# A helical minibinder against a GIY-YIG nuclease family protein

The starting design is a 63-residue minibinder with three helices, set against a GIY-YIG nuclease family protein from Nostocales, or possibly one domain of it.

Target sequence: MIKSGVIFVISNIGSIGRDIYRISMTKSSKPDEYVSVMTPVVPFPFDIHLKIFSEDAIDTLRLLHQRFYDKRVNIVNERREFFRLSLDEIYRTVEEISQQTGALTILKNERVPQAYEYRRIAAQKKQHSTSKDTDLEENQIA

Starting binder: MSEKAKELMKRAKELYSKLGVTNKTVEEVFPEIPEVTELEDGLYWFVELGEVMLIMREEAENQ

Co-folded model of the target and the binder:
């Protein structure tokens, strides 16, 4: 059986908030379209932070999900791919697995969420009100 | 379509009706899913996304 695949780490601040990430894999022949298939059902498009080729994607995903077991957002269902944690913690764990296995190739790495539409709307609200909280939000987006 | 896929589709319809965040029905989205991923995997992703959106809505309402 083919074990290779692409692992995605994605976020959607405008739809599900900060510090929530989906960590999933696909063996699809159209991996770039894998993330965008859900665009019609969310108010804002997803941001891709990591796109990782793995020679054994099922095992790589298992390791990631195992490391983040206690950080699952939905703990009821069998397939739980959304986690509450920092992007820095995700990057450190990916690096550790890469060093342990030698089986990962990073295809895309974007630490700063683009979240362009969400940030535009937030900026408009800032212009209509004096808000001290927006400085904290800017620090968290990185 | 498998029994699991039917269960997931029913679950998704319930979730997204409750959410009210899109003008598309589940049936309008589903034909696109099999072209980019396996049907059951796409339905799990659709269902879990809806569940997470509801969880985060509840958290925001409760602070």
């Amino acid at each position: 059986m083919i074990k290779s695949g692409v692992i995605f780490v994605i976020s959607n601040i405008g739809s599900i908030g900060r510090d929530i990430y989906r960590i999933s894999m696909t063996k699809s022949s159209k991996p770039d379209e894998y993330v965008s298939v859900m665009t019609p059902v969310v108010p804002f498009p997803f941001d891709i932070h990591l796109k990782i080729f793995s020679e054994d994607a099922i095992d790589t995903l298992r390791l990631l999900h195992q490391r983040f077991y206690d950080k699952r957002v939905n703990i009821v269902n069998e397939r739980r791919e959304f986690f509450r944690l920092s992007l820095d913690e995700i990057y450190r764990t990916v690096e550790e697995i890469s060093q342990q296995t030698g089986a990962l190739t990073i295809l895309k790495n974007e630490r700063v969420p683009q979240a362009y539409e969400y940030r535009r709307i937030a900026a408009q609200k800032k212009q209509h009100s004096t808000s001290k909280d927006t400085d904290l939000e800017e620090n968290q987006i990185a | 379509m498998s029994e699991k896929a039917k269960e997931l589709m029913k679950r998704a319809k319930e979730l997204y009706s409750k959410l009210g965040v899109t003008n598309k029905t589940v049936e309008e989205v589903f034909p696109e899913i099999p072209e980019v991923t396996e049907l059951e995997d796409g339905l799990y992703w659709f269902v879990e996304l809806g569940e997470v959106m509801l969880i985060m809505r509840e958290e925001a309402e409760n602070q």

All structures and binding effects here are model predictions, and none is an experimental finding.

The binder's helix 3 lays Trp45, Phe46, Leu49 and Val52 across a hydrophobic patch that includes the target's Ile16, Met38, Val41, Val42 and Phe82. Its Glu48 and Glu51 face the target's polar loop from Asn74 to Glu81. The binder's first two helices and its loops meet the target between Ser28 and Val41. Each round makes substitutions in the template, meaning the best design so far, and is compared with it.

## The hydrophobic patch and its border

Round 1 introduces p.Trp45Asp and p.Phe46Val, giving a variant predicted to be a far worse binder than the template. Trp45 packs against the target's Ile10, Arg22, Met38 and Phe82. Aspartate forms salt bridges with the target's Arg22 and Arg79, but loses Ile10 and Phe82 and sits near the like-charged Glu81. Val46 keeps the old partners. The new charge pairs apparently cannot replace the lost hydrophobic surface.

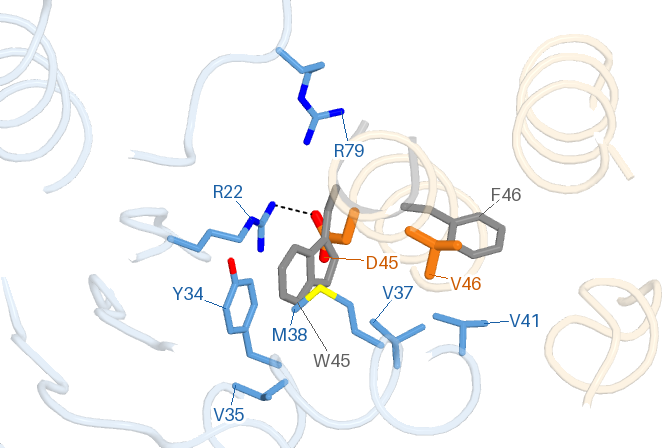
Substitutions p.Trp45Asp and p.Phe46Val near target Arg22, Met38 and Arg79, with old side chains gray, new ones orange and target residues blue. Throughout, dashed lines are the polar contacts of just the one model drawn; the description keeps to bonds found in a majority of the models.

In round 2, the sequence containing p.Tyr16Glu and p.Leu49Glu is predicted to bind far more loosely. In the template, Tyr16 rests on the target's Val41, and Leu49 on its Met38, Val42, Phe46 and Phe82. The variant has no reliable pose, so its contacts are unknown. Burying a carboxylate among nonpolar groups is costly, which is a plausible cause.

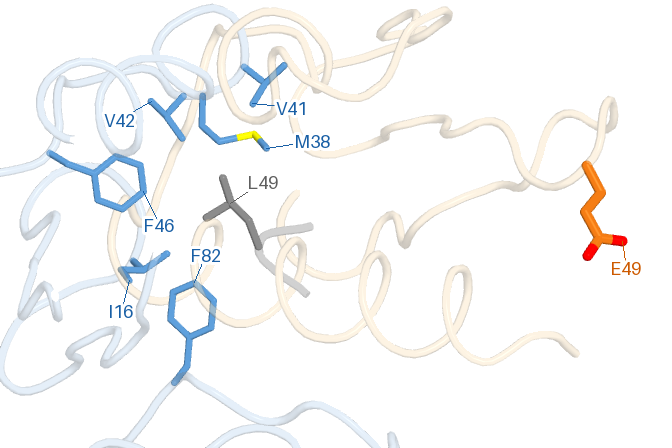
Substitution p.Leu49Glu, overlaid on the template's pose, with target Met38, Val42 and Phe82.

Round 3 pairs p.Lys24Leu with p.Met53Ala, a predicted loss for binding. Binder position 24 has no persistent contact either way. Met53 packs against the target's Val42, whereas the short alanine only grazes its Ile16. The binder's Val36 and Thr37 also lose contacts, so the cost may extend beyond the missing methionine.

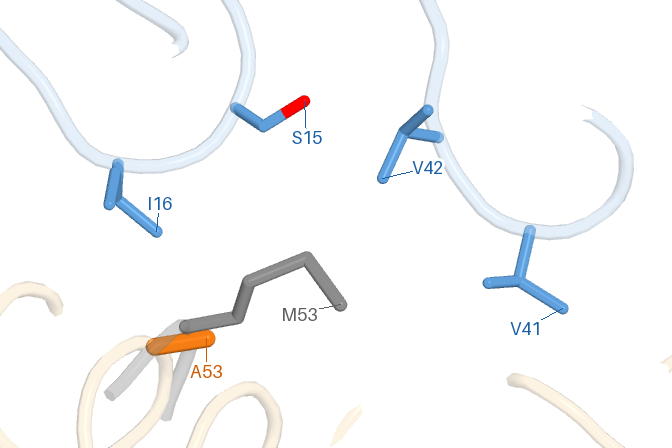
Substitution p.Met53Ala beside target Ile16 and Val42.

## Charged and hydrophobic positions along helix 3

With p.Asp41Trp and p.Glu59Tyr in round 4, the complex is expected to be far looser than with the template. Asp41 and Glu59 form salt bridges with the target's Arg79 and Arg84, respectively. Neutral aromatic rings cannot supply that charge pairing, which may explain why the variant cannot be placed with confidence.

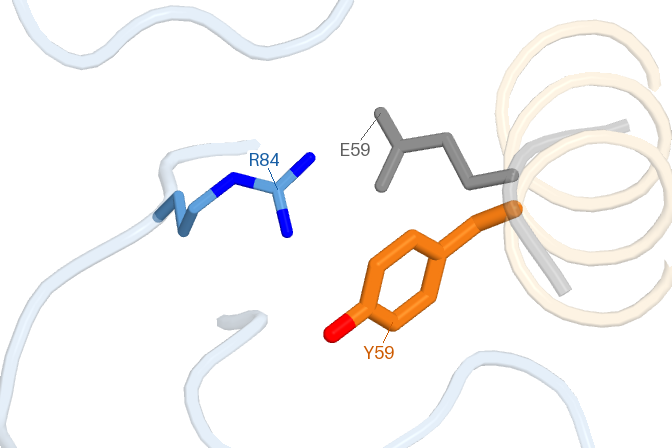
Substitution p.Glu59Tyr, overlaid on the template's pose, with target Arg84.

Round 5 tries p.Thr37Tyr and p.Leu49Ala, and this variant is modelled as a far worse binder. No dependable pose emerges. Tyrosine adds bulk where the binder's Thr37 meets the target's Tyr34, while alanine removes most of the side chain that fills the hydrophobic patch. Crowding, a cavity or both could be responsible.

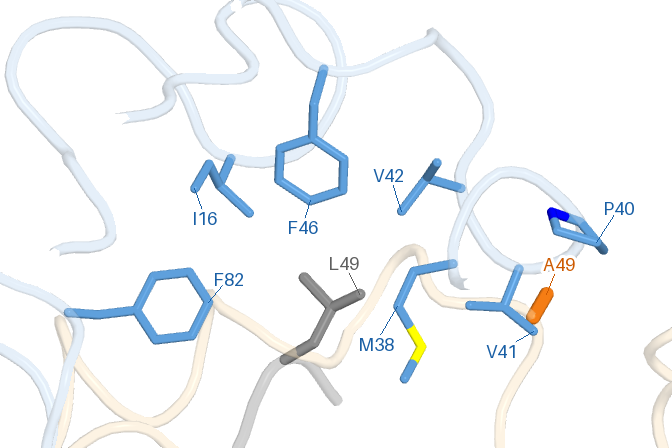
Substitution p.Leu49Ala, overlaid on the template's pose, with target Met38, Val42 and Phe82.

In round 6, the sequence with p.Tyr16His and p.Glu48Tyr is computed to bind much more loosely, and its placement is uncertain. Histidine offers the target's Val41 a smaller, more polar ring. Glu48 packs on the target's Arg80 and Phe82 and hydrogen-bonds to the backbone of Glu81 and Phe82. Tyrosine removes a like charge near Glu81, but probably cannot reproduce those bonds.

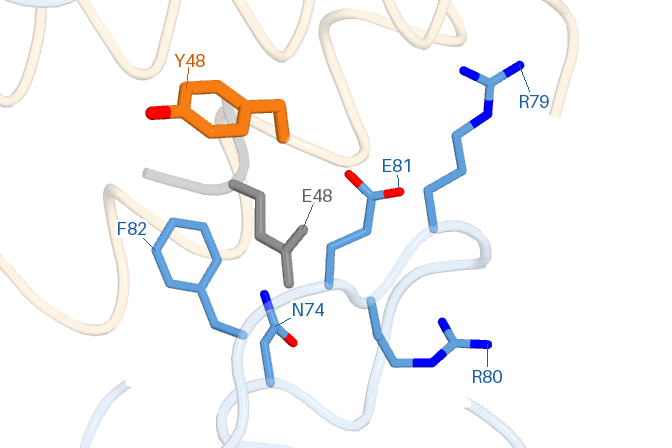
Substitution p.Glu48Tyr, overlaid on the template's pose, with target Arg80, Glu81 and Phe82.

Round 7 combines p.Trp45Ile and p.Leu49Tyr, a large predicted loss for binding, with no trustworthy pose. Both original side chains pack against the target's Met38 and Phe82. Shrinking one and enlarging the other keeps much of their hydrophobic character, which suggests that shape matters here too.

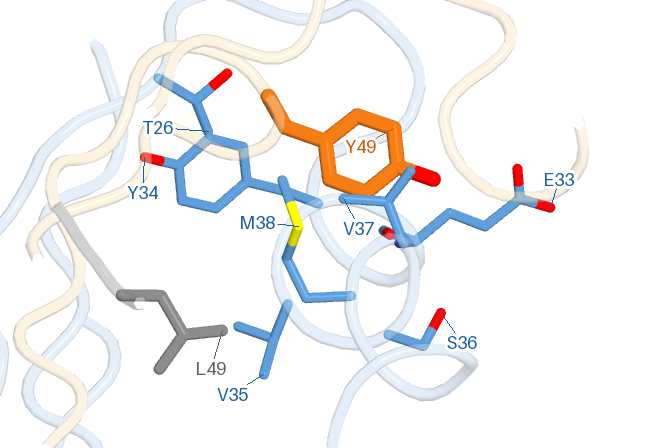
Substitution p.Leu49Tyr, overlaid on the template's pose, with target Tyr34, Val37 and Met38.

Round 8 brings p.Val21Met and p.Trp45Val, and the modelled complex is looser than with the template. Met21 packs on the target's Val41, which valine only brushes. Val45 keeps the target's Arg22 and Met38 but falls short of Ile10 and Phe82, and the binder's Val36 and Thr37 lose contacts. As in round 1, a smaller residue seems unable to cover the tryptophan's site.

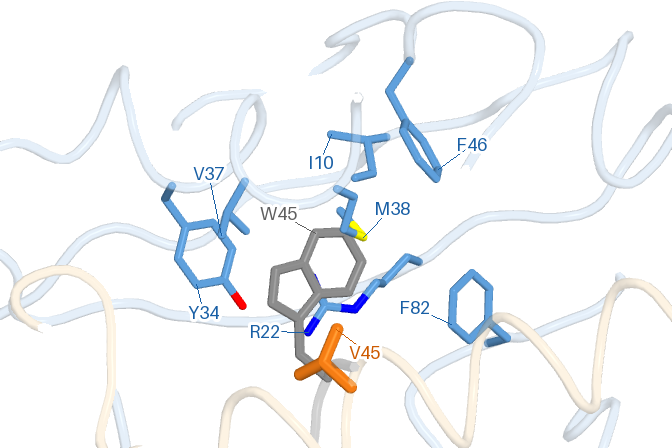
Substitution p.Trp45Val among target Ile10, Arg22, Met38 and Phe82.

Round 9 introduces p.Phe46Leu and p.Ile55Lys, and the variant is predicted to be a better binder than the template. Leu46 packs on the target's Met38 and Val41, as phenylalanine does, and Lys55 retains isoleucine's contact with its Val73. These unchanged partners do not explain the gain, although lysine's long stem and charged tip may suit the edge of a polar loop. Both substitutions enter the template.

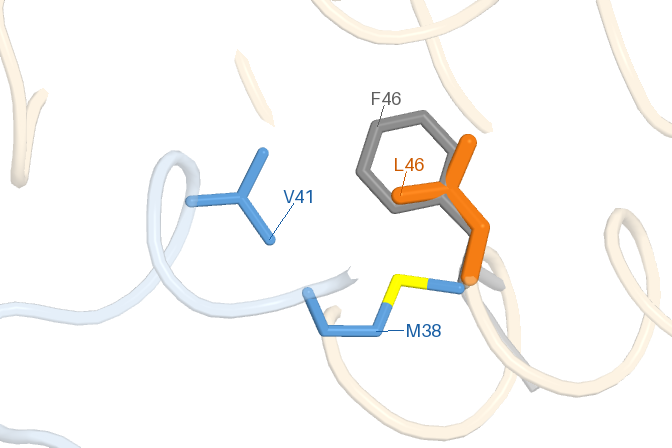
Substitution p.Phe46Leu against target Met38 and Val41.

## The face toward the target's polar loop

In round 10, the sequence containing p.Leu49Ile and p.Glu51Val is expected to bind far more loosely, and its pose is unresolved. Isoleucine matches leucine in size but branches nearer the backbone, so it may fit the hydrophobic patch differently. Valine cannot make Glu51's hydrogen bonds to the target's Asn74 and Asn77. Both new residues also favor helices less.

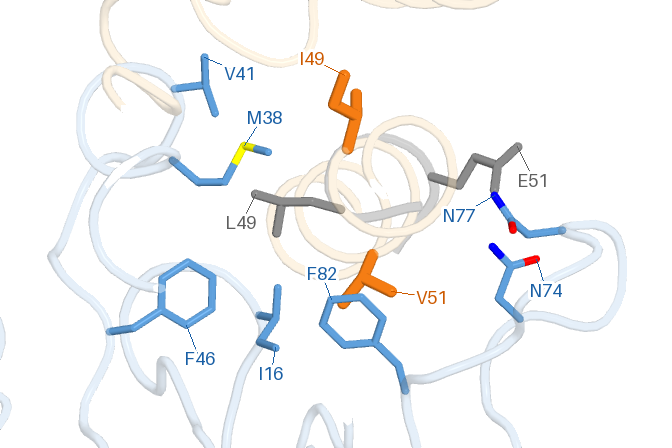
Substitutions p.Leu49Ile and p.Glu51Val, overlaid on the template's pose, with target Met38, Asn74, Asn77 and Phe82.

Round 11 makes p.Glu35Leu and p.Glu48Pro, a large computed loss for binding. Glu35 has only a glancing contact with the target's Lys30, whereas Glu48 nestles against its loop and bonds to the Glu81 backbone. Proline cannot make that side-chain bond and tends to break helices, a likely reason that no convincing pose is found.

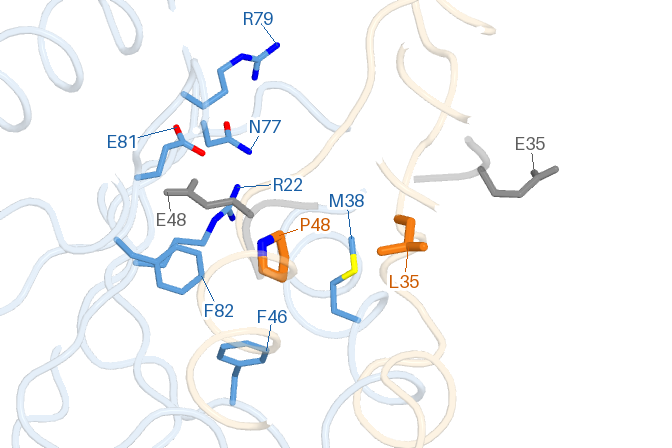
Substitutions p.Glu48Pro and p.Glu35Leu, overlaid on the template's pose, with target Asn77, Glu81 and Phe82.

With p.Val29Ala and p.Glu48Leu in round 12, the predicted complex is far looser. Ala29 keeps the target's Pro40 but loses Val41. Leu48 packs on the target's Ile75 and Asn77, giving up Arg80, Phe82 and the bond to the Glu81 backbone. The binder's Lys4 and Tyr44 also let go of the target's Glu78. Together with rounds 6 and 11, this suggests that glutamate's hydrogen bonding outweighs the nearby like charge.

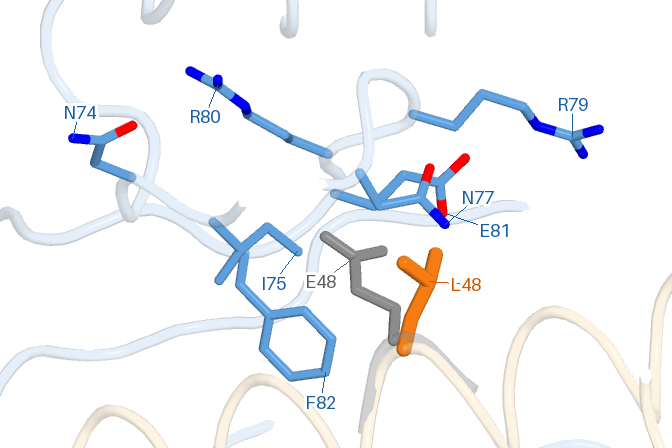
Substitution p.Glu48Leu beside target Ile75, Asn77, Glu81 and Phe82.

## The flanks: helix 2 and the far end of helix 3

Round 13 introduces p.Glu32Leu and p.Met56Trp, yielding a better predicted binder than the template. Binder position 32 only skims the target's Val37 before and after. Met56 packs on the target's Ile16 and Ile20, while tryptophan spreads across Gly14, Ser15, Ile16 and Gly17. Glycines leave the backbone exposed, which may suit a broad, flat ring. The binder's Glu48 and Val52 gain the target's Ile75, and its Val36 switches a backbone hydrogen bond from the target's Ser28 to Thr26. Both substitutions are carried forward, with their separate shares unknown.

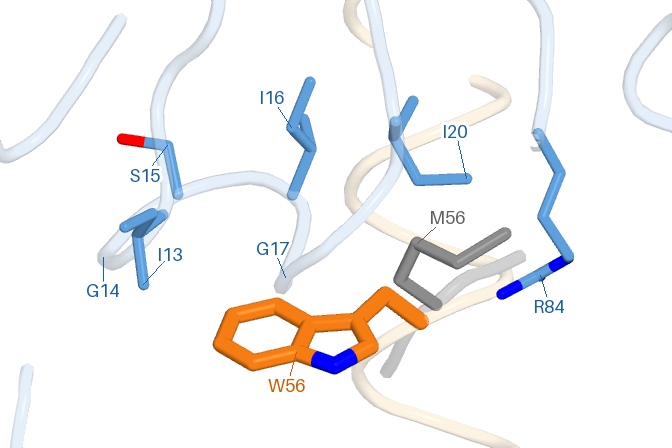
Substitution p.Met56Trp over target Gly14, Ser15, Ile16 and Gly17.

In round 14, the sequence with p.Ile33Met and p.Ala60Gly is modelled to bind much more loosely. Isoleucine lightly touches the target's Val37, methionine also grazes Met38, and binder position 60 has no lasting contact. These small changes explain little. Glycine may loosen the end of helix 3, whose Glu48 and Val52 lose the target's Ile75 and whose Lys55 loses a bond to the target's Asn74 backbone.

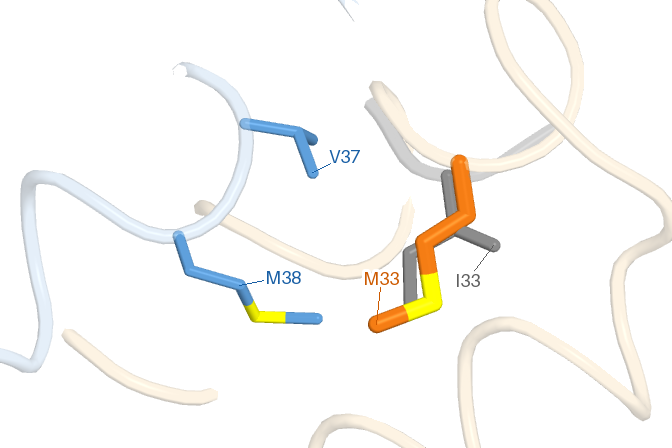
Substitution p.Ile33Met near target Val37 and Met38.

Round 15 pairs p.Leu49Asp with p.Glu51Asp, a large predicted loss for binding that leaves the pose in doubt. Asp49 would put a charge where leucine meets the hydrophobic patch. Asp51 keeps glutamate's charge but may be too short to reach the target's Asn77 backbone or pack on its Ile75.

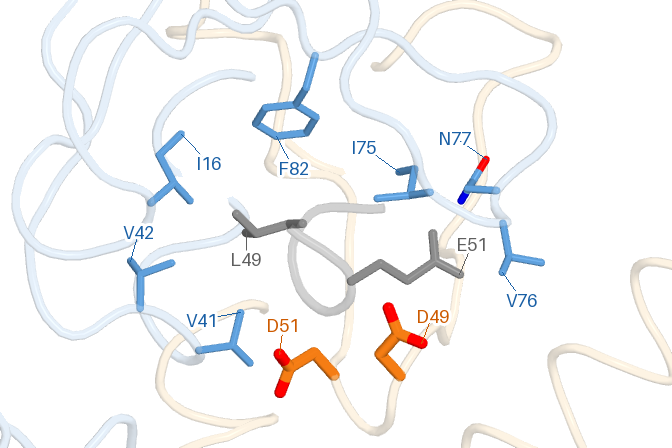
Substitutions p.Leu49Asp and p.Glu51Asp, overlaid on the template's pose, with target Val42, Ile75, Asn77 and Phe82.

Round 16 tries p.Val36Ser and p.Met53Phe, and the complex is expected to be far looser than with the template. Phe53 keeps methionine's partners, the target's Ser15 and Val42, and adds Pro43. Ser36 bonds to the target's Lys27 backbone but gives up valine's bond to Thr26 and its packing on Glu33, Tyr34 and Val37. That lost packing may outweigh what the ring adds.

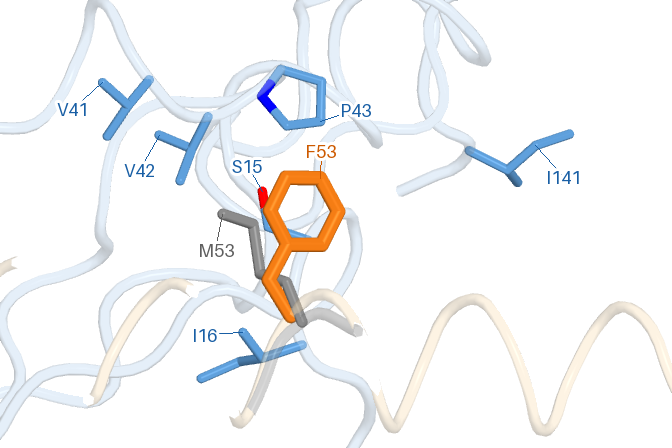
Substitution p.Met53Phe beside target Ser15, Val42 and Pro43.

Round 17 makes p.Lys4Gln and p.Lys55Ile, and the variant is computed to be a worse binder. Gln4 loses lysine's faint contact with the target's Glu78. The restored Ile55 only brushes the target's Val73 and cannot make lysine's hydrogen bond to the Asn74 backbone. The binder's Tyr44 also loses its bonds to that loop. This agrees with round 9 in favoring Lys55, though neither round changes it alone.

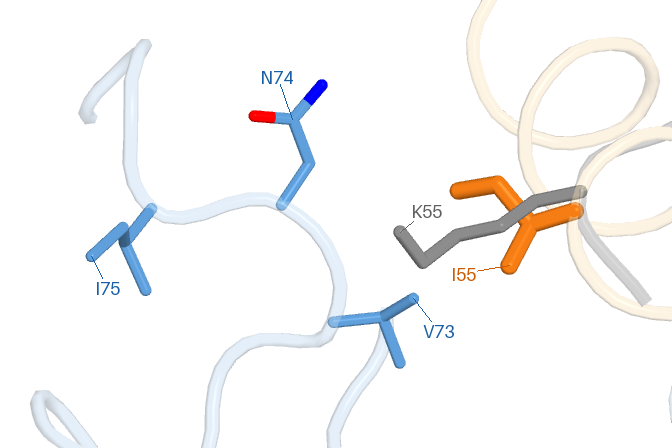
Substitution p.Lys55Ile near target Val73, Asn74 and Ile75.

In round 18, the sequence containing p.Val36Ser and p.Leu46Phe is predicted to bind far more loosely. Phe46 meets the target's Met38 and Val41, just as leucine does. Ser36 keeps the target's Tyr34, loses Glu33 and Val37, and shifts its backbone bond from Thr26 to Ser28. Serine's presence both here and in round 16 points toward a need for nonpolar packing at this position, without proving it.

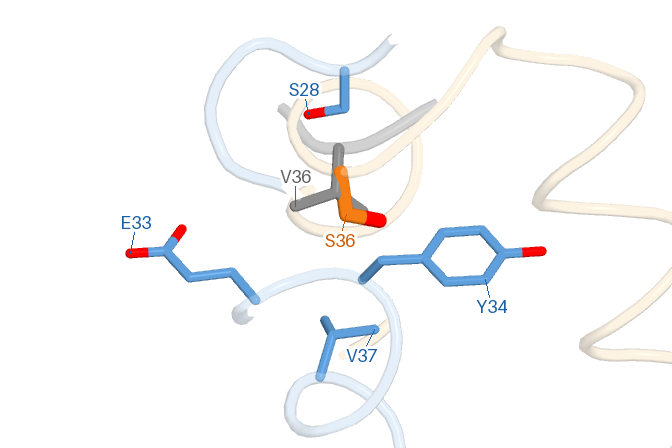
Substitution p.Val36Ser with target Ser28, Glu33, Tyr34 and Val37.

## What the target wants from a binder

The best design is the template from round 13, carrying p.Glu32Leu, p.Phe46Leu, p.Ile55Lys and p.Met56Trp. It has a confidently modelled interface and is predicted to bind far better than the starting design.

Final binder: MSEKAKELMKRAKELYSKLGVTNKTVEEVFPLIPEVTELEDGLYWLVELGEVMLKWREEAENQ

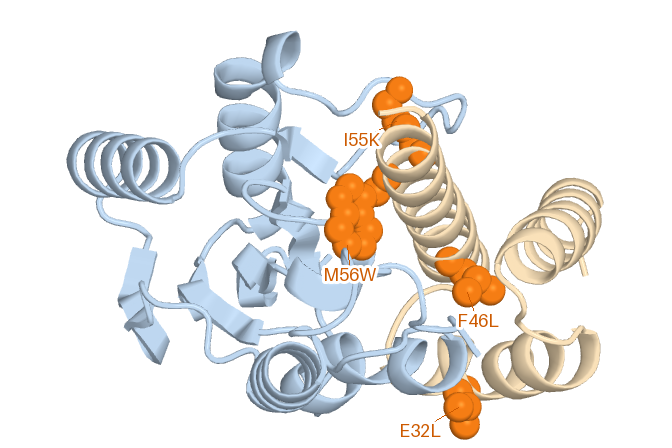
The final complex, with the target pale blue, the binder pale orange and side chains that differ from the start as orange spheres.

Since every round changes two residues, the preferences at single positions are inferences. The predictions favor a closely fitted hydrophobic centre on helix 3, with a large aromatic at binder position 45 and leucine at 49, both against the target's Met38 and Phe82. Leu46, Val52 and Met53 extend that surface. On the flanks, the predictions favor Trp56 over the target's Gly14 to Gly17, and Val36 against its helix around Tyr34.

Along the target's polar loop, the favored binder residues are long hydrogen-bonding ones, namely Glu48, Glu51 and Lys55, with Asp41 paired to the target's Arg79.

The predictions argue against shrinking the binder's Trp45 or Val36, changing the charge or shape of Leu49, replacing the loop-facing polar residues with nonpolar ones, and putting proline or glycine into helix 3. An added salt bridge or contact seems to be a poor trade when established packing is lost with it.